# Editing a nanobody against a YdhG-like protein from Actinotalea

The target is a YdhG-like domain-containing protein from Actinotalea.

Target sequence: MATRKPPAHRPEEVDAYLAALPVGQRDALDALRRQIRDVAPAATERVAYGVPSFHHDGPLVSYGAFRNHVSLVSQSPALIRRLADRLTGLDVSGSTIRFAPESPLPPEVVELVVRERLAENAARREARETGRTRGTAD

Starting nanobody (numbered sequentially along the chain, not by an antibody scheme): EVQLVESGGGLVQAGGSLRLSCVASGINIKDYNFAWYRQPPGNERDWVATIMDDMTRYADSVKGRFTVSRDNAKNTLYLQMNSLEPEDTATYYCWDMGTPIWGQGTLVTVSS

Here is the predicted structure of the unmutated complex.
């Protein structure tokens, strides 16, 4: 079962989330947000699942501040496993890449993850349009 | 293939408690991030709670009453719902943030 309409673009919700963070986390996630926008300028954003989230042809990536770190959430553990050789040395768990605010992810890693997620979403949309939907929610 | 099966719903009096379960197959829940949503009758789905890494988040309407948790050994997520109110009446879904798959949901009805 899936929603029938794309999520609204609500960047003000993301602005409010970031504004409530301590400066170090805020600066790190502001930078990450800009990097994601640069790779996916047509993506919409809002707070979903309680964290800042981007959507393009479905969920794209999320990110947020946690007790001891910040995270980029790819929303695709399969993608993270597929990219393992490119993510050597990073703190990876499931679909999530964790990092300290003072040690931002390499920009090329952010670009790679976002581009691959865009490709996964485009492939899923194409399969859905040809009637080969696999029963996943949108 | 990932499947999520919600259970534990039912009829309960206002002020009561229920614990919902979401049993996952095809994945290890320790590697994934999850959310609980609910769809009140005739309305759209509303976010309820999220569990990711070592963090939980809650919608304002359920803070202090609901607790999300996981039991990795049973590959099961839980939503403990206390101090239930009639406005909590809804079909509850668990949702895998890594793969956009919805289960069939479990109906919770809170009577006054």
């Amino acid at each position: 079962m899936a929603t029938r309409k794309p999520p609204a673009h609500r960047p003000e919700e993301v602005d409010a989330y970031l504004a409530a963070l301590p400066v170090g986390q805020r600066d790190a996630l502001d930078a990450l947000r800009r990097q994601i926008r640069d790779v996916a300028p047509a993506a919409t954003e809002r707070v979903a699942y309680g964290v800042p989230s981007f959507h393009h042809d479905g969920p794209l990536v999320s990110y947020g501040a946690f007790r001891n770190h910040v995270s980029l959430v790819s929303q695709s553990p399969a993608l993270i496993r597929r990219l393992a050789d490119r993510l050597t040395g990073l703190d990876v768990s499931g679909s999530t890449i964790r990092f300290a605010p003072e040690s931002p992810l390499p920009p090329e890693v952010v670009e790679l993850v976002v581009r691959e997620r865009l490709a996964e979403n485009a492939a899923r949309r194409e399969a859905r349009e040809t009637g080969r939907t696999r029963g996943t929610a949108d | 293939e990932v499947q999520l099966v919600e259970s534990g719903g039912g009829l309960v009096q206002a002020g009561g408690s229920l614990r919902l379960s979401c049993v996952a197959s095809g994945i290890n829940i320790k590697d994934y991030n999850f959310a609980w949503y609910r769809q009140p009758p005739g309305n759209e789905r509303d976010w309820v709670a999220t569990i990711m890494d070592d963090m939980t988040r809650y919608a304002d309407s359920v803070k202090g009453r609901f607790t999300v948790s996981r039991d990795n050994a049973k590959n099961t997520l839980y939503l403990q719902m206390n101090s239930l109110e009639p406005e909590d009446t809804a079909t509850y879904y668990c949702w895998d943030m890594g793969t956009p798959i919805w289960g069939q949901g479990t109906l919770v009805t809170v009577s006054s």

All structures and outcomes here are computed predictions, and none comes from a laboratory measurement.

## 1. D31Y and Y32Q

This variant changed neighboring residues in the binder's CDR1, and it ranked about the same as the starting design, which served as the baseline. Binder Asp31 had only grazed the target's Pro77, Gly94 and Ser95, whereas Tyr31 rested against Pro77 and Gly94. Next door, Gln32 lay against Pro77 as Tyr32 had. The aromatic ring had effectively moved along by one position, and the effects may have been small or may have cancelled. Neither edit was kept.

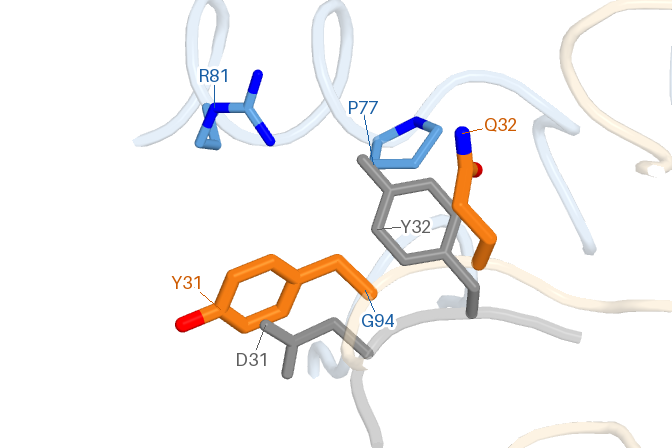
D31Y and Y32Q beside target Pro77, Arg81 and Gly94, with old side chains in gray, new ones in orange and target residues in blue. Only one of the repeated predictions is pictured each time, with dashes for its possible hydrogen bonds; the text counts only contacts that most of the models share.

## 2. D31H

Changing binder Asp31 alone to histidine made no clear difference to predicted binding. His31 settled against target Pro77, which sits in a helix, and elsewhere binder Trp95 picked up contact with target Arg4. A ring can lie comfortably against proline, but this contact apparently added little. The baseline stayed as it was.

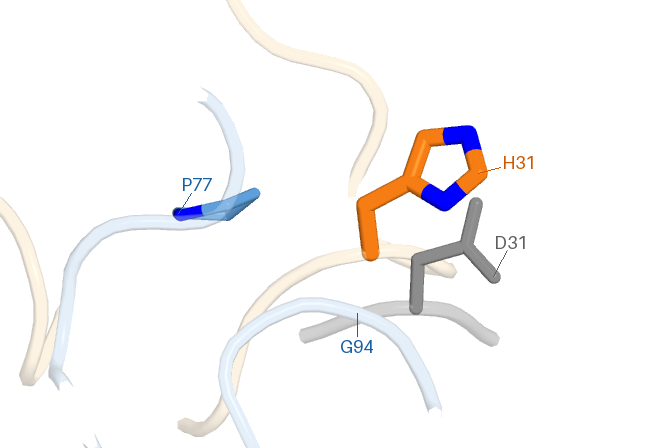
D31H with target Pro77 and Gly94.

## 3. Y32F and R57K

These conservative edits, in CDR1 and CDR2 respectively, left the ranking essentially unchanged. Binder Phe32 covered target Pro77 just as tyrosine had, suggesting that the hydroxyl mattered little there. Binder Arg57 had donated a hydrogen bond to the backbone of target Gly50, and the shorter Lys57 gave that up and leaned on target Val51 instead. The pair was tolerated but not carried forward.

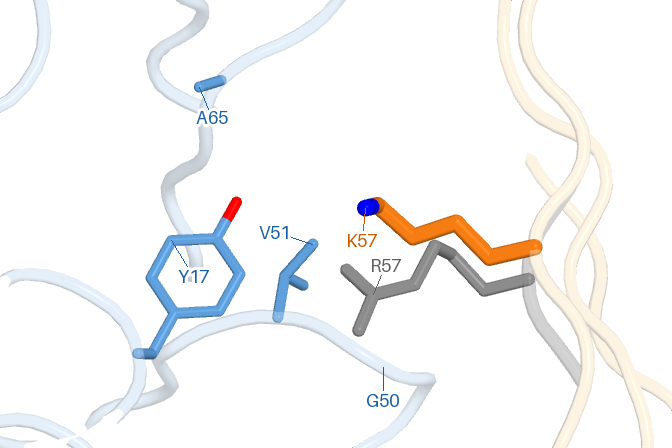
R57K with target Tyr17, Gly50, Val51 and Ala65.

## 4. D53E

Lengthening the acid at position 53 of the binder's CDR2 was expected neither to help nor to hurt. Asp53 had formed a salt bridge with Arg98 on a target strand. Glu53 kept it and reached further, touching target Phe66 and hydrogen bonding to His69 and Ser71, while binder Arg57 gained contact with target Gly50.

A richer set of contacts did not mean a better design. One possible reason is that the new bonds only repaid the cost of stripping away water and fixing a more flexible side chain in place. Asp53 stayed.

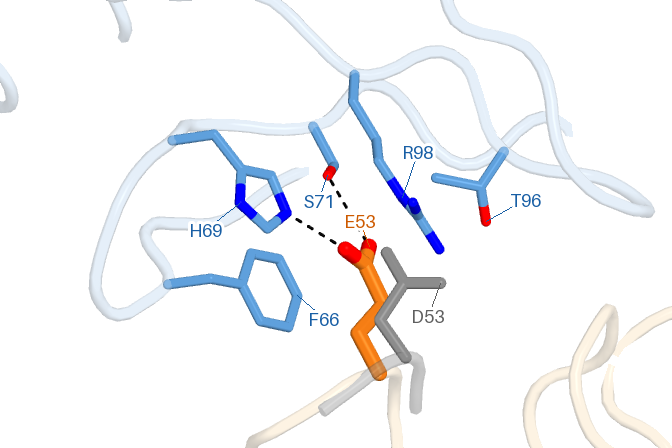
D53E with target Phe66, His69, Ser71, Thr96 and Arg98.

## 5. M97I

This edit in the binder's CDR3 ranked better than the baseline. Met97 had lain against Tyr49, a target loop residue also contacted by binder Tyr37, Trp47, Thr50 and Trp95. Ile97 held on to Tyr49 and touched target Gln75 as well.

Isoleucine is hydrophobic like methionine, but branched and less flexible, so it may have fitted beside the tyrosine ring with less loss of freedom. M97I became part of the baseline.

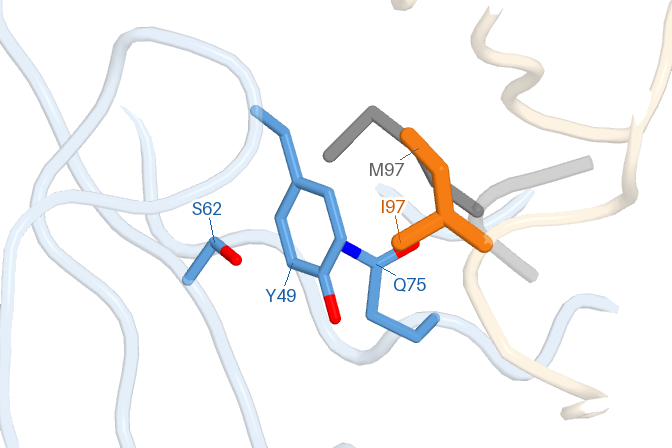
M97I with target Tyr49, Ser62 and Gln75.

## 6. I97M and G98F

Restoring methionine while putting phenylalanine at the next CDR3 position gave neither a predicted gain nor a loss. Binder Gly98 had made only glancing contact with target Gln75, Arg117 and Arg124. Phe98 lay against Gln75, Ser76 and Arg117, and its backbone hydrogen bonded to Arg124. Elsewhere, binder Asp53 bonded to target Ser93, and binder Pro100 met target Pro59.

Met97 now touched both Tyr49 and Gln75 on the target, so reaching Gln75 was not unique to isoleucine. Phe98 may have made up for the reversion, but it was never tested alone. The baseline kept Ile97 and Gly98.

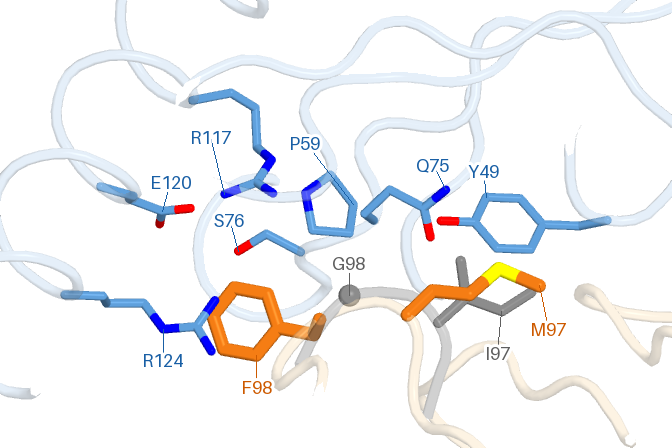
I97M and G98F with target Tyr49, Pro59, Gln75, Ser76, Arg117, Glu120 and Arg124.

## 7. T50W and I101Y

Putting large aromatics into CDR2 and CDR3 produced a large predicted loss. The complex could no longer be modelled with confidence, so there were no new contacts to interpret. In the baseline, binder Thr50 had touched target Tyr49 and hydrogen bonded to its backbone, while binder Ile101 had no consistent contact with the target.

Crowding by tryptophan near Tyr49 was a plausible cause, although I101Y could also have disturbed CDR3. Both edits were dropped.

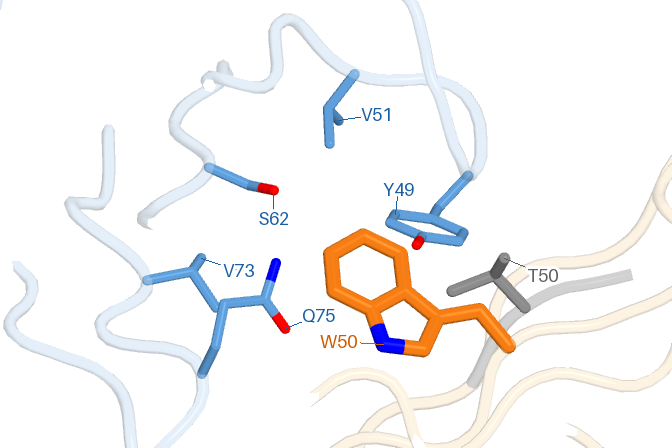
T50W with target Tyr49, Val51, Ser62, Val73 and Gln75.

## 8. N33P and T50N

The variant with these CDR1 and CDR2 edits ranked far worse, again without a reliable docked structure. Binder Asn33 had hydrogen bonded to target Ser95, which a proline side chain cannot do, and proline also restricts the backbone. Asparagine at binder position 50 remained polar but lacked threonine's shape and methyl group for meeting target Tyr49. Either edit, or both, could have been responsible, and neither was kept.

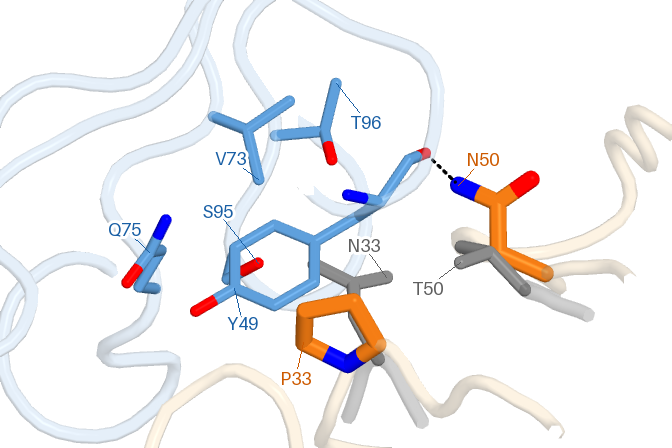
N33P and T50N with target Tyr49, Val73, Gln75, Ser95 and Thr96.

## 9. T50M

Replacing binder Thr50 with methionine, with nothing else changed, was expected to hurt. Met50 still touched target Tyr49, but the hydrogen bond to that residue's backbone was gone.

This was the cleanest evidence about position 50. Together with the tryptophan and asparagine variants, it suggested a need for a compact side chain with a well-placed hydroxyl, since hydrophobic contact alone did not compensate. Thr50 was retained.

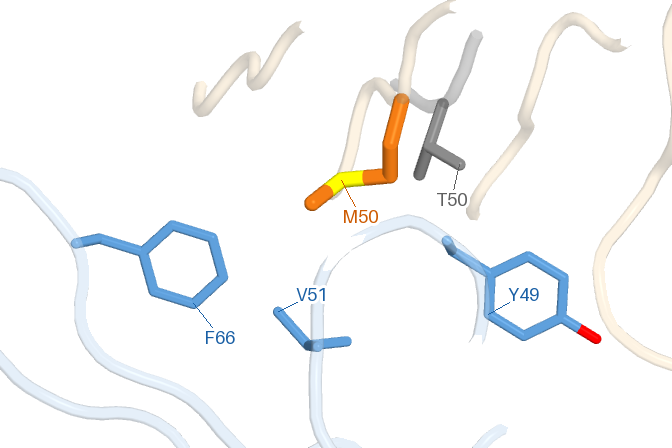
T50M with target Tyr49, Val51 and Phe66.

## 10. N33Y and I101D

This pairing of CDR1 and CDR3 edits ranked worse than the baseline. Binder Tyr33 gave up asparagine's hydrogen bond to target Ser95. It lay instead against target Phe66, Ser71, Val73 and Thr96, bonding to Ser71, and the nanobody shifted on the target. Binder Asp101, like the isoleucine before it, made no lasting contact.

The ring may have found room only by displacing the binder from a better position, though an indirect effect of Asp101 could not be excluded. The baseline was unchanged.

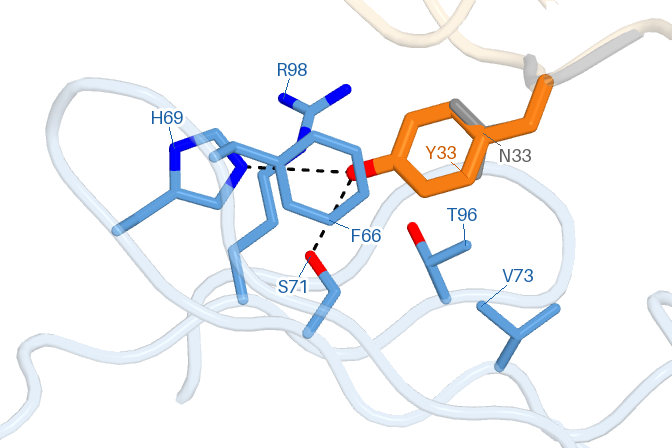
N33Y with target Phe66, His69, Ser71, Val73, Thr96 and Arg98, with the old binder overlaid on the new pose.

## 11. I97F

An aromatic ring at position 97 of the binder's CDR3 brought a predicted loss. Phe97 touched the same target residues as Ile97, Tyr49 and Gln75, so the contacts alone did not explain the result. Since isoleucine had now outranked both methionine and phenylalanine in single edits, the site seemed to prefer a compact, branched shape. Ile97 stayed.

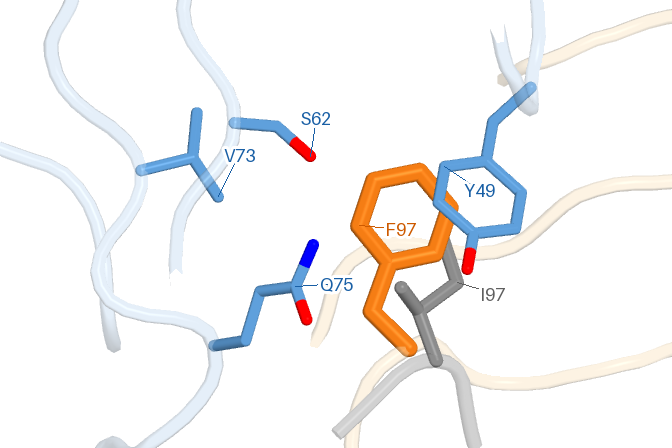
I97F with target Tyr49, Ser62, Val73 and Gln75.

## 12. G98N and P100D

Together, these polar edits in CDR3 were expected to help. Where binder Gly98 had hardly met the target, Asn98 lay against Gln75 and hydrogen bonded to its backbone, while its own backbone bonded to target Arg124. Binder Pro100 had only brushed target Arg4 and Arg124, but Asp100 formed a salt bridge with Arg4. Over in CDR2, binder Met52 gained contact with target Tyr49, and Asp53 bonded to target Ser93.

Both edits put complementary polar groups where there had been little interaction, which plausibly explained the gain. Their shares could not be separated, and both entered the baseline.

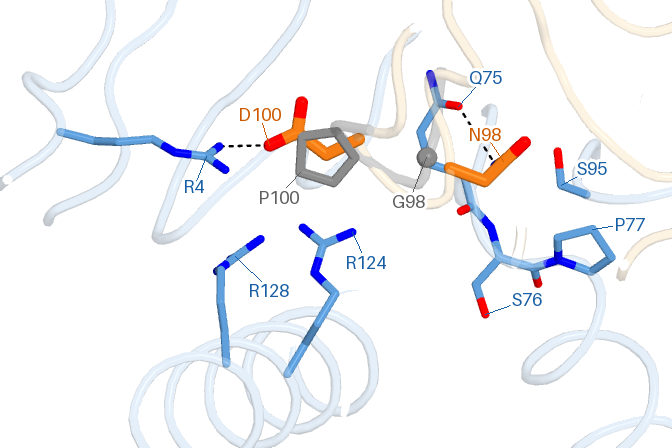
G98N and P100D with target Arg4, Gln75, Ser76, Pro77, Ser95, Arg124 and Arg128.

## 13. A35W and D54N

These edits, in CDR1 and CDR2, were expected to hurt severely, and no trustworthy model of the complex emerged. Binder Ala35 had sat just within reach of target Tyr49, and binder Asp54 had formed a salt bridge with target Arg98.

Tryptophan may have been too large for a spot already surrounded by binder side chains, since light contact need not mean spare room. Asparagine also removed the charge that paired with Arg98. The blame could not be divided, and both were discarded.

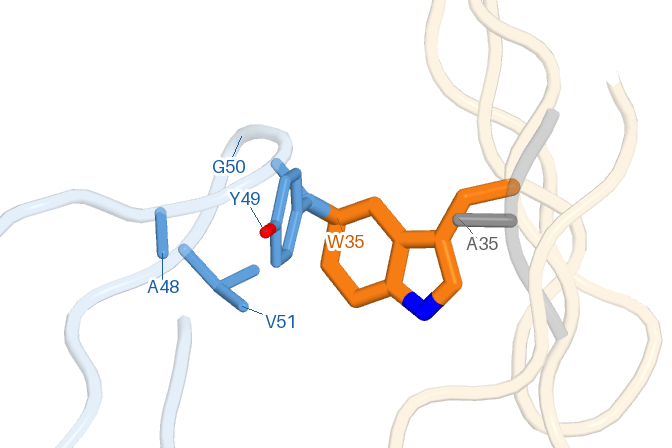
A35W with target Ala48, Tyr49, Gly50 and Val51.

## 14. D53P

With proline at position 53 in CDR2, the variant ranked level with the baseline. Binder Asp53 had hydrogen bonded to target Ser93, touched Thr96 and paired with Arg98. Pro53 merely skimmed Ser93, and binder Met52 also lost contact with target Tyr49 and Val51.

The contacts did not explain why so much could go at no evident cost. Perhaps proline suited the shape of the loop, or neighboring binder Asp54 was enough to satisfy target Arg98. The edit was not adopted.

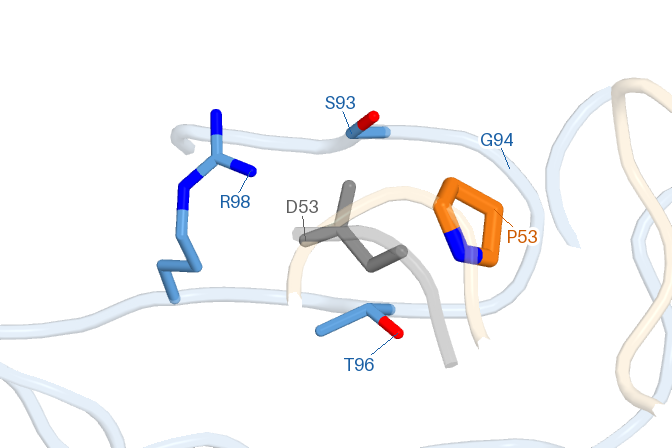
D53P with target Ser93, Gly94, Thr96 and Arg98.

## 15. N33I and D100P

A hydrophobic residue in CDR1, combined with a return to proline in CDR3, gave a predicted loss. Binder Asn33 had been hydrogen bonding to target Gln75 and Ser95, whereas Ile33 only rested on target Val73. Binder Pro100 gave up the salt bridge to target Arg4, leaving faint contact with Thr3 and Arg4.

The nanobody also moved. Its Met52 traded target Tyr49 and Val73 for Phe66, its Arg57 reached Phe66 too, and its Asp53 switched its hydrogen bond from target Ser93 to Thr96. Losing polar anchors in both loops was a reasonable explanation, though neither edit was isolated. The baseline kept Asn33 and Asp100.

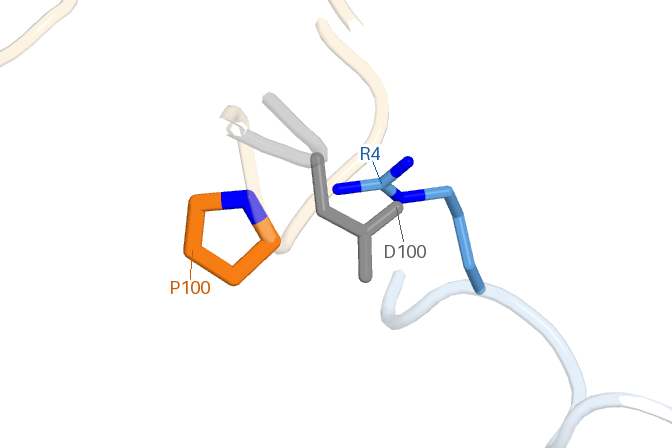
D100P with target Arg4, with the old binder overlaid on the new pose.

## 16. D53H

Histidine at binder position 53 ranked worse. His53 touched and hydrogen bonded to target Ser93, but lost aspartate's contact with Thr96 and its salt bridge to Arg98.

The missing salt bridge could not be the whole explanation, because proline had lost it without penalty. More likely, a bulky ring that can take on positive charge was a poor neighbor for target Arg98, or suited the loop less well. Asp53 remained.

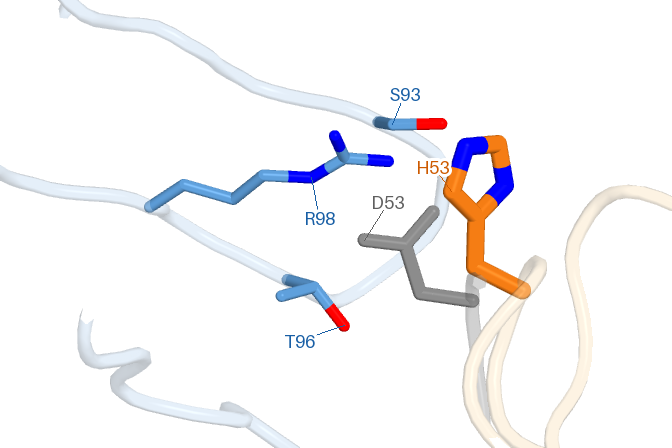
D53H with target Ser93, Thr96 and Arg98.

## 17. N33D and T56L

This variant, edited in CDR1 and CDR2, ranked far better than the baseline. Binder Asp33 kept the hydrogen bond to target Ser95, though not the one to Gln75. Binder Thr56 had scarcely reached target Phe66, while Leu56 sat against its ring, and binder Met55 gained contact with target Gly64. Some interactions disappeared: binder Asp31 lost its contact with target Pro77 and a salt bridge to Arg81, and binder Asn98 lost its backbone bond to target Arg124.

Leucine plausibly extended the hydrophobic cover over Phe66, while aspartate preserved asparagine's size and added a charge suited to an arginine-rich target. Neither was tested alone, so the gain belonged to the pair, and both were kept.

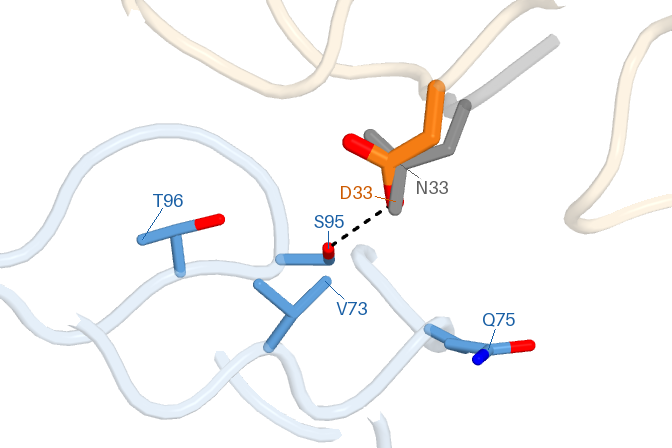
N33D with target Val73, Gln75, Ser95 and Thr96.

## The best design and what the target wants

Variant 17 was the best overall, carrying N33D, T56L, M97I, G98N and P100D. It ranked far better than the starting nanobody, and its interface was predicted with confidence.

Final sequence: EVQLVESGGGLVQAGGSLRLSCVASGINIKDYDFAWYRQPPGNERDWVATIMDDMLRYADSVKGRFTVSRDNAKNTLYLQMNSLEPEDTATYYCWDINTDIWGQGTLVTVSS

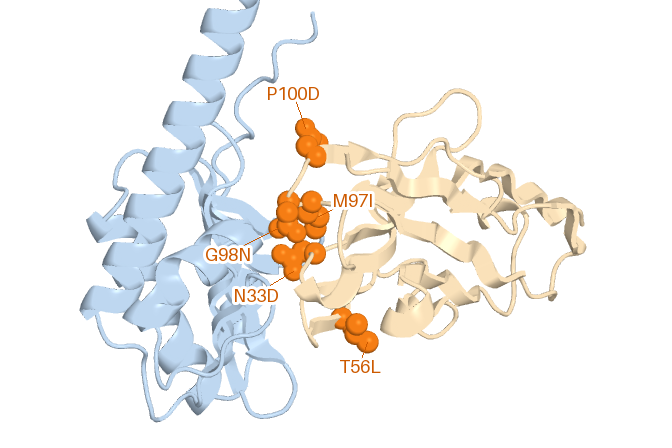
The whole final complex, with the target in pale blue, the binder in pale orange and side chains that differ from the start as orange spheres.

The predictions favor a closely fitted hydrophobic center. Target Tyr49 was enclosed by binder Trp47, Met52, Trp95 and Ile97, with Thr50 bonding to its backbone. Single edits best supported the small hydroxyl-bearing threonine at 50 and the branched isoleucine at 97. On the target's strands, binder Met52, Met55 and Leu56 together covered Val51, Val73 and Phe66.

Around that center, the predictions favor short polar or acidic side chains: binder Asp33 at target Ser95, Asn98 at the backbone of target Gln75, Asp100 at target Arg4, and Asp53 and Asp54 near target Arg98 and His69. The evidence for positions 33, 54, 56, 98 and 100 came only from paired edits. Binder positions 31, 32 and 57 tolerated the changes tried, and 53 accepted glutamate or proline.

The predictions argue against methionine at binder position 50, phenylalanine at 97 and histidine at 53. With less certainty, they also disfavor tryptophan at 35 or 50, asparagine at 50 or 54, and proline or large nonpolar side chains at 33. Extra contacts alone were a poor guide, and matching a side chain's size and polarity to its site appeared to matter more.